# Minibinder swaps against a DUF6262 family protein from Actinomycetes

Target: MTRTRGQRTAVLAAAAKARSEAKTKAAERAIRTLVKRDVPVTFQAVQREAGVSHSFLYNQRDLRSRIEHLRSRSTPKSPSAITPDAESTLVHALTTERARLRKEHRAEIKALKEALEQAHGQIIALRRELEQRPRKRLED

Starting binder: SGSSEEEAEEANREYLEREIRVIMPIADELEERGVSLEKILEVWDWLDSDETPQEILDALDIPVTAEELEEFRRRYMEALAAQ

The predicted pose of the binder on its target:
Amino acid sequence: MTRTRGQRTAVLAAAAKARSEAKTKAAERAIRTLVKRDVPVTFQAVQREAGVSHSFLYNQRDLRSRIEHLRSRSTPKSPSAITPDAESTLVHALTTERARLRKEHRAEIKALKEALEQAHGQIIALRRELEQRPRKRLED
Amino acid sequence: SGSSEEEAEEANREYLEREIRVIMPIADELEERGVSLEKILEVWDWLDSDETPQEILDALDIPVTAEELEEFRRRYMEALAAQ
């Protein structure tokens, strides 16, 4: 809150550069990991493994070219590469399970927050009731 | 002519400049609401993710709604995809 607009812009610019460098390194490691494990190198696989967006990968010409090259050369017609149904089924199942777990987690957090708010509201109401009572209980 | 390495470097520089230009108005809106720069950077990471708005709201105490966060991400992603 105390930074000037120029200082904020400089911080954001440095962050953009650092994020790009970190994402590039993460994508490179992801590609090596996928190749080593003999997993098809696809944009979706690199995105998931590296935690980077599709837009980032497409704008990084070297990474994009490498992914496209490895996809076409490293395992043409291999069981892993030529079974897009198996890969698609696995990705769909993992995506569905991740979505289900996130939905369950979000529901649990919501229920806990609602219970906490209800309990807190009851405490506030009881304290207000006590403050409005005549002070006869202390005299007894 | 065929100086593709120089074109790739220029494209990456242009991507970074575009990313900064896109994040600046979002950062301005968050700053007006009292969101610290540190939290703005975390929101920026969330904009790039596939996480729900509630996940960042649960992690950060920031004065924005889930609907506003979805609009921020939509605006961010569309601006980055444009030429």

The site was largely helical and rich in arginine. The binder's first two helices covered target Leu12 and Ala16 and set acidic side chains against target Arg8, Arg19 and Lys23. All structures and binding outcomes here were computed, not measured.

Each variant was built on, and compared with, the best design so far, the incumbent.

## 1. Positions 23 and 31

Valine in place of Ile23, with glutamine in place of Glu31, ranked worse, and no reliable pose emerged. Both sat in helix 1, where Ile23 had only grazed target Leu12. Glu31 had formed a salt bridge with target Arg8, so losing its charge was a plausible cause.

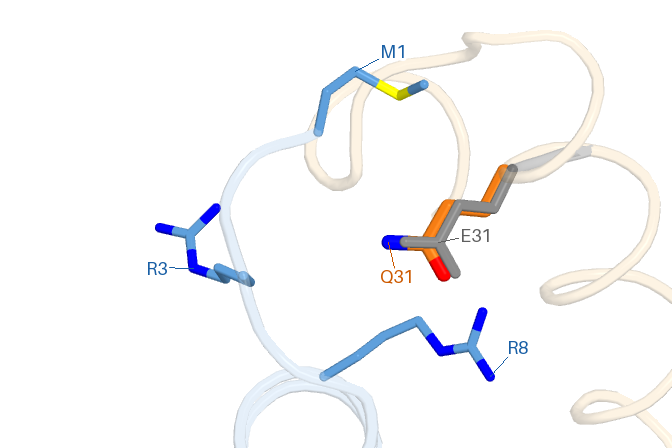
Glutamine in place of Glu31, overlaid on the earlier pose near target Arg3 and Arg8, with the old side chain gray, the new one orange and target residues blue. In every panel, a dashed line is a polar contact in that particular model; only those that persist from model to model count as bonds in the text.

## 2. Positions 19 and 58

Aspartate in place of Glu19 and arginine in place of Asp58 were together predicted to be neutral. The shorter acid still paired with target Arg19, and position 58, in helix 3, had no steady contact either way. The incumbent stayed.

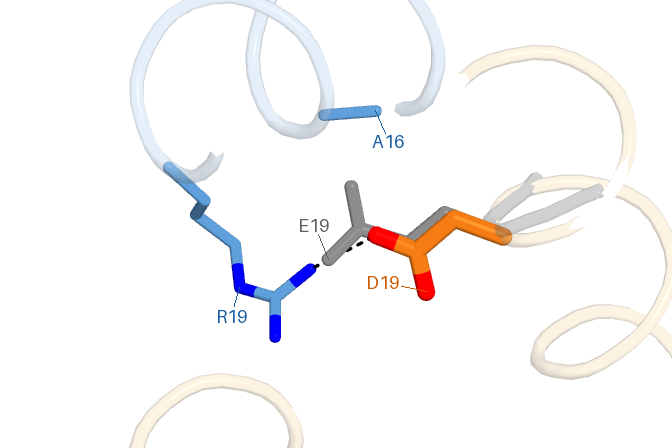
Aspartate in place of Glu19, near target Ala16 and Arg19.

## 3. Position 50

Glutamate in place of Asp50 ranked about the same and was not kept. This loop residue lost its salt bridges to target Arg98 and Arg102, which suggested that they contributed little.

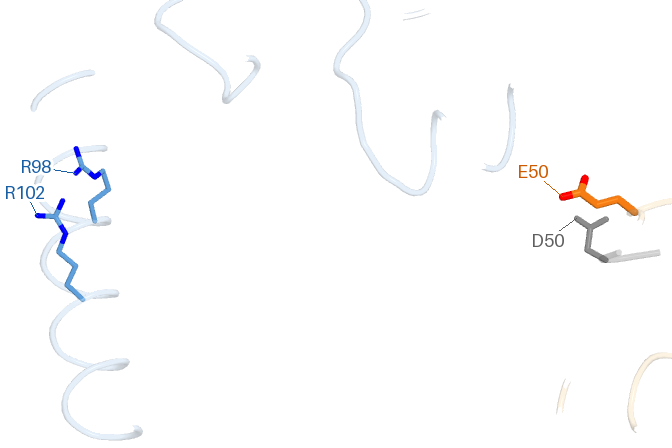
Glutamate in place of Asp50, with target Arg98 and Arg102.

## 4. Positions 7, 35 and 41

Aspartate in place of Glu7, tryptophan in place of Val35 and arginine in place of Leu41 gave a large predicted loss, with no dependable pose. Only Leu41, in helix 2, had touched the target, lightly, at Val11, Leu12 and Ala15. A long cation probably suited that nonpolar patch poorly.

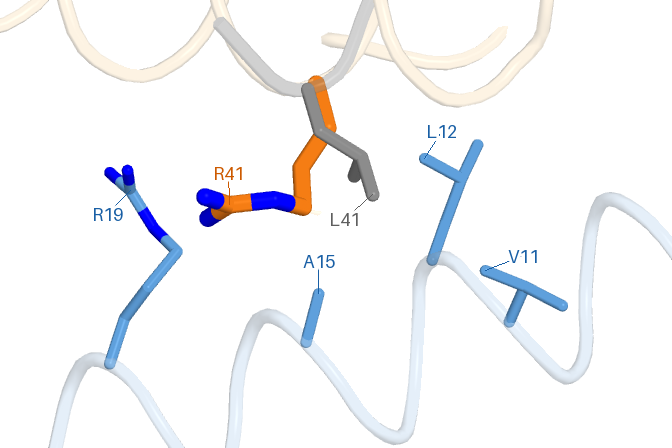
Arginine in place of Leu41, overlaid on the earlier pose near target Val11, Leu12 and Ala15.

## 5. Positions 18, 19 and 80

With serine in place of Arg18, arginine in place of Glu19 and tryptophan in place of Leu80, the variant ranked far lower. Its placement was uncertain. Arg18 had hydrogen-bonded to target Asn59, and Leu80 had brushed target Ser55. Reversing the charge at position 19 may have turned attraction to target Arg19 into repulsion.

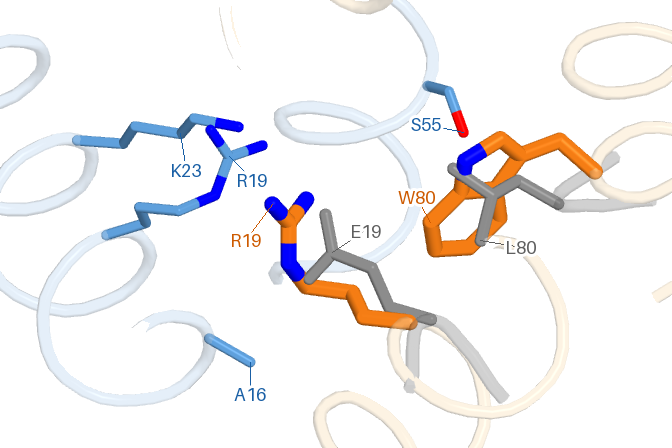
Arginine in place of Glu19 and tryptophan in place of Leu80, overlaid on the earlier pose near target Arg19 and Ser55.

## 6. Positions 45, 48 and 51

Tryptophan in place of Asp45, arginine in place of Asp48 and aspartate in place of Glu51 were predicted to be strongly deleterious. No trustworthy complex resulted. Both original aspartates, in helix 2, had paired with target Arg19, and Asp48 also with target Lys23, so the swaps likely spoiled that charge match. Glu51 had merely skimmed target Arg102.

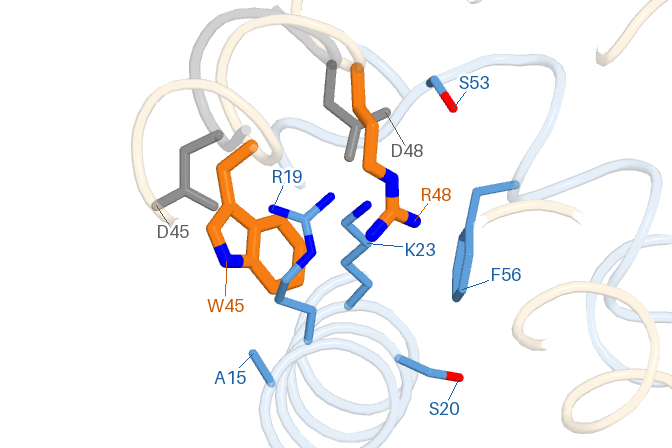
Tryptophan in place of Asp45 and arginine in place of Asp48, overlaid on the earlier pose near target Arg19 and Lys23.

## 7. Positions 28 and 31

Tyrosine in place of Asp28, plus arginine in place of Glu31, ranked much worse and left the pose unresolved. Both acids had bridged to target Arg8, which would presumably now have faced a bulky ring and a like charge.

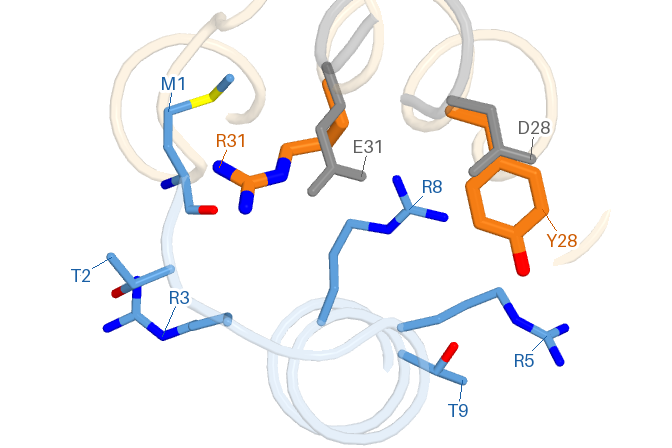
Tyrosine in place of Asp28 and arginine in place of Glu31, overlaid on the earlier pose near target Arg5 and Arg8.

## 8. Positions 7, 19 and 28

A variant with threonine in place of Glu7, glutamine in place of Glu19 and alanine in place of Asp28 was expected to be a far weaker binder. It could not be placed reliably. Glu7 had lacked a steady partner, but the other acids had paired with target Arg19 and Arg8. Removing charge, even without reversing it, appeared costly.

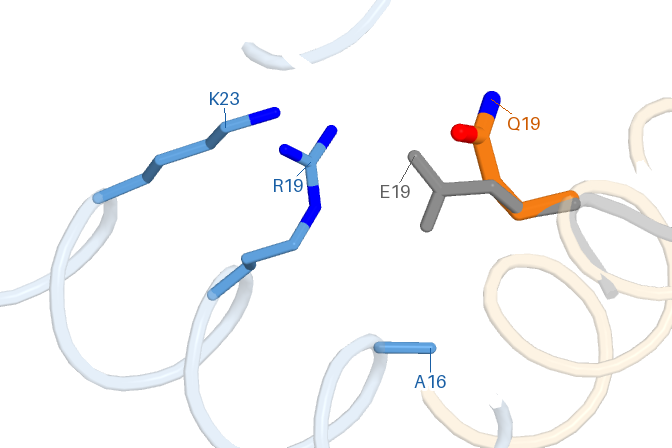
Glutamine in place of Glu19, overlaid on the earlier pose near target Arg19 and Lys23.

## 9. Positions 35, 48 and 58

Alanine in place of Val35, tyrosine in place of Asp48 and leucine in place of Asp58 ranked far lower, without a credible pose. Of these, only Asp48 had steadily engaged the target, making its salt bridges to Arg19 and Lys23 the likeliest loss.

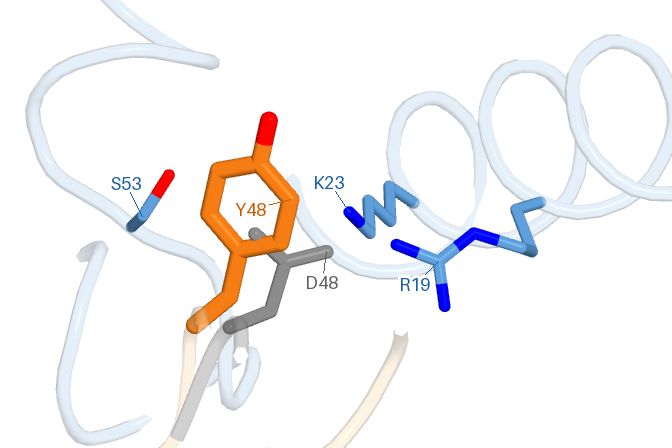
Tyrosine in place of Asp48, overlaid on the earlier pose near target Arg19, Lys23 and Ser53.

## 10. Positions 7 and 23

Isoleucine in place of Glu7 and tyrosine in place of Ile23 brought a predicted loss and an uncertain pose. Neither original residue had much contact with the target, so the contacts did not explain this.

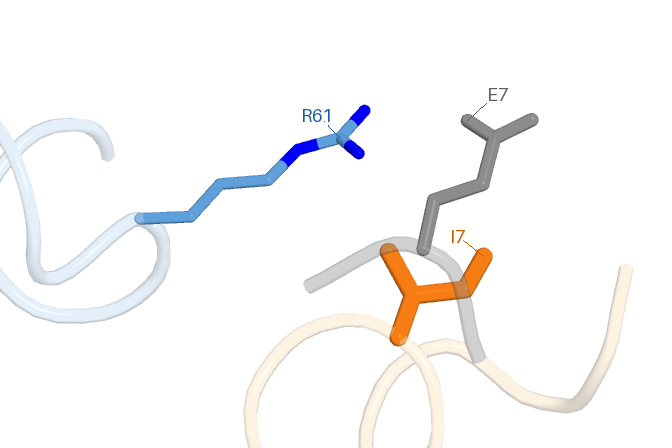
Isoleucine in place of Glu7, overlaid on the earlier pose near target Arg61.

## 11. Position 82

Proline in place of Ala82 was predicted to be beneficial and was carried forward. The alanine, in the C-terminal tail, had made no lasting contact, whereas proline packed against target Tyr58. Proline rings often sit well against aromatic rings, which may explain the gain.

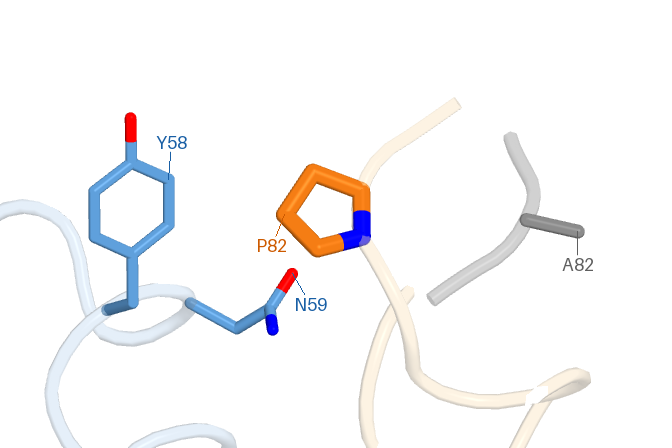
Proline in place of Ala82, near target Tyr58 and Asn59.

## 12. Positions 24, 37 and 44

Glutamate in place of Met24, aspartate in place of Leu37 and isoleucine in place of Trp44 ranked worse. All the original side chains had packed on target Leu12, and none of the replacements did. Glu24 hydrogen-bonded to target Thr9 and Asp37 paired with target Arg3, while Ile44 only grazed target Arg19. The new polar contacts apparently could not repay the lost nonpolar cover.

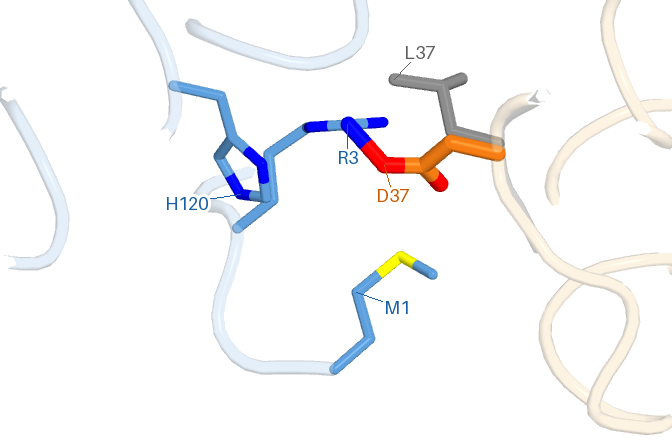
Aspartate in place of Leu37, near target Met1, Arg3 and His120.

## 13. Positions 11 and 16

Serine in place of Ala11, with valine in place of Leu16, ranked higher and became the incumbent. Serine kept alanine's packing on target Arg61 and added a hydrogen bond to its backbone. Valine still lay against target Ala16 and also touched target Lys17. Nearby, binder Asn12 gained a hydrogen bond to target Ser20, and binder Glu14 a salt bridge to target Arg61. Neither swap could be credited alone.

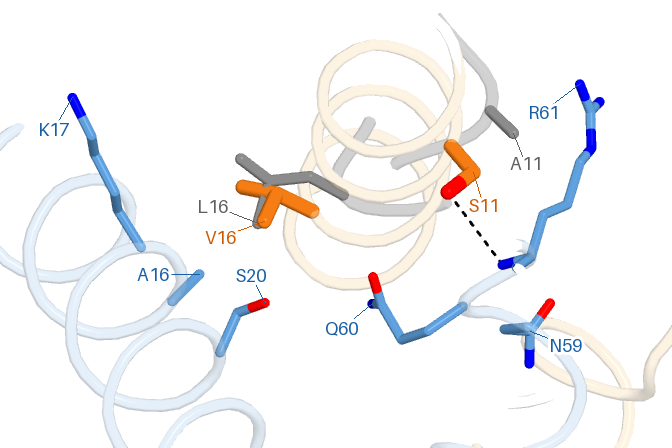
Serine in place of Ala11 and valine in place of Leu16, with target Ala16, Lys17 and Arg61.

## 14. Positions 12 and 37

Leucine in place of Asn12 and aspartate in place of Leu37 produced a large predicted loss. Leucine packed on target Ser20 but could not replace asparagine's hydrogen bonds to it and target Gln60. Asp37 paired with target Arg8 but gave up packing on target Val11 and Leu12. Each side chain seemed mismatched to its surroundings.

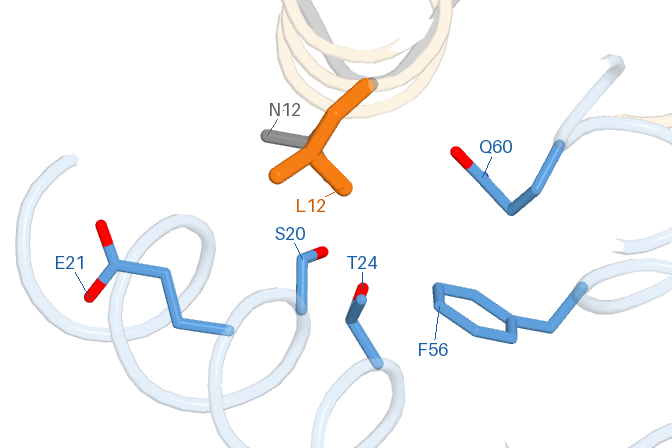
Leucine in place of Asn12, near target Ser20, Phe56 and Gln60.

## 15. Positions 16, 20 and 24

Leucine in place of Val16, alanine in place of Ile20 and aspartate in place of Met24 ranked lower. Leucine kept valine's contacts, while alanine lost isoleucine's packing on target Ala13 and Ala16. Asp24 traded packing on target Thr9 and Leu12 for salt bridges to target Arg5 and Arg8. Extra charge pairs again seemed a poor substitute for packing.

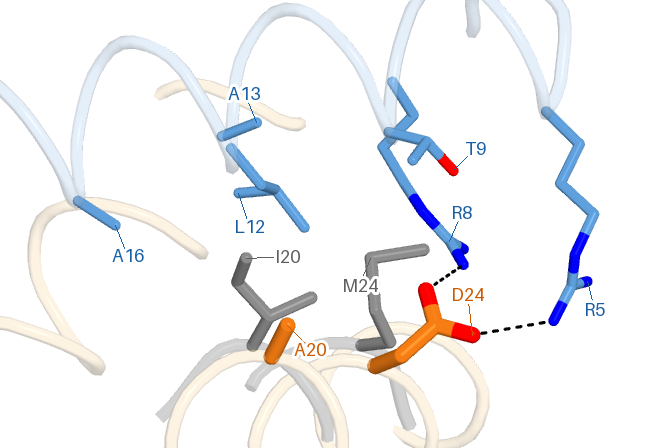
Alanine in place of Ile20 and aspartate in place of Met24, with target Arg5, Arg8, Leu12 and Ala13.

## 16. Position 44

Serine in place of Trp44 was predicted to be neutral and was not retained. Tryptophan had covered target Leu12, Ala15, Ala16 and Arg19, whereas serine scarcely reached Arg19. Other contacts may have compensated: binder Leu41 now packed on target Leu12, and binder Ser11 and Asp48 gained hydrogen bonds to target Asn59 and Ser53, respectively.

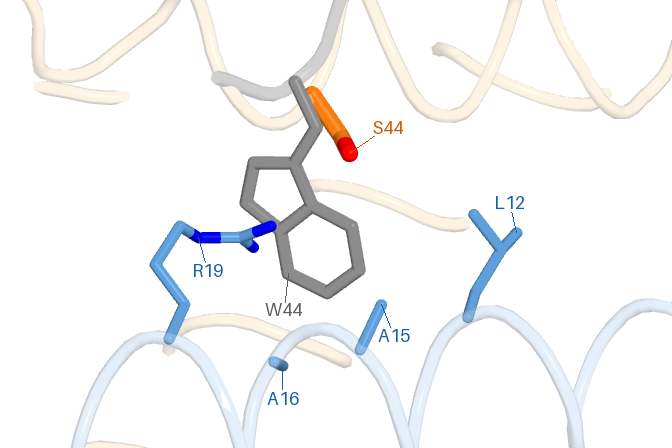
Serine in place of Trp44, with target Leu12, Ala15, Ala16 and Arg19.

## 17. Positions 16, 20 and 44

Leucine in place of Val16, alanine in place of Ile20 and serine in place of Trp44 gave a predicted gain, and all were kept. Leu16 held on to target Ala16 and Lys17, while both smaller residues surrendered their packing. Binder Ile40 and Leu41 gained contacts with target Leu12 and Val11, respectively, so trimming bulk perhaps let helix 2 settle differently. The same swaps at 16 and 20 had ranked lower in variant 15, suggesting that keeping Met24, shrinking Trp44, or both made the difference.

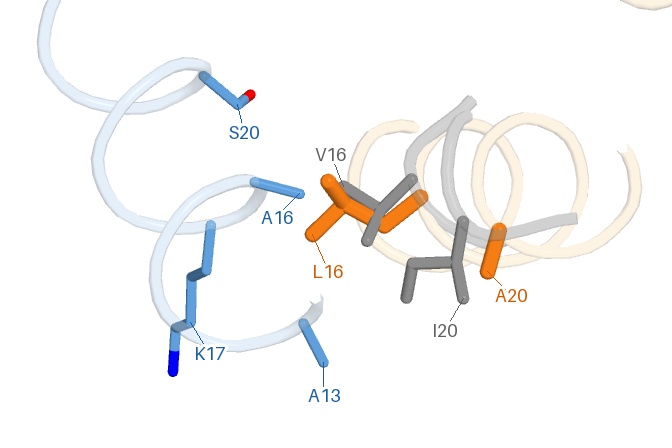
Leucine in place of Val16 and alanine in place of Ile20, near target Ala13, Ala16 and Lys17.

## What the predictions favored

Variant 17 was the best overall and ranked far above the start, with a confidently modelled interface. It differed from the start at Ser11, Ala20, Ser44 and Pro82.

Final binder: SGSSEEEAEESNREYLEREARVIMPIADELEERGVSLEKILEVSDWLDSDETPQEILDALDIPVTAEELEEFRRRYMEALAPQ

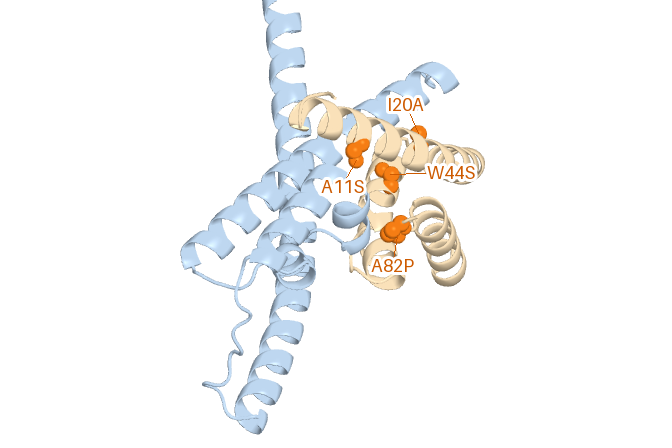
The final complex, with the target pale blue, the binder pale orange and side chains that differ from the start as orange spheres.

The predictions favored a nonpolar patch bordered by acids, although most positions were tested only in combination. Binder Met24, Leu37, Ile40 and Leu41 covered target Leu12, and Leu16 covered target Ala16. Acids at binder 28 and 31 faced target Arg8, while those at 19, 45 and 48 served target Arg19 and Lys23.

Further along, the favored design had the hydrogen-bonding Ser11 and Asn12 against target Asn59 to Arg61, Tyr15 on target Phe56, and Pro82 on target Tyr58. Large side chains at 20 and 44 were dispensable, as were the salt bridges from position 50.

The predictions argued against neutralizing or reversing the acids facing target Arg8, Arg19 and Lys23, and against making position 12 nonpolar. They also disfavored charges at binder 24, 37 and 41, even where an acid found a new salt bridge.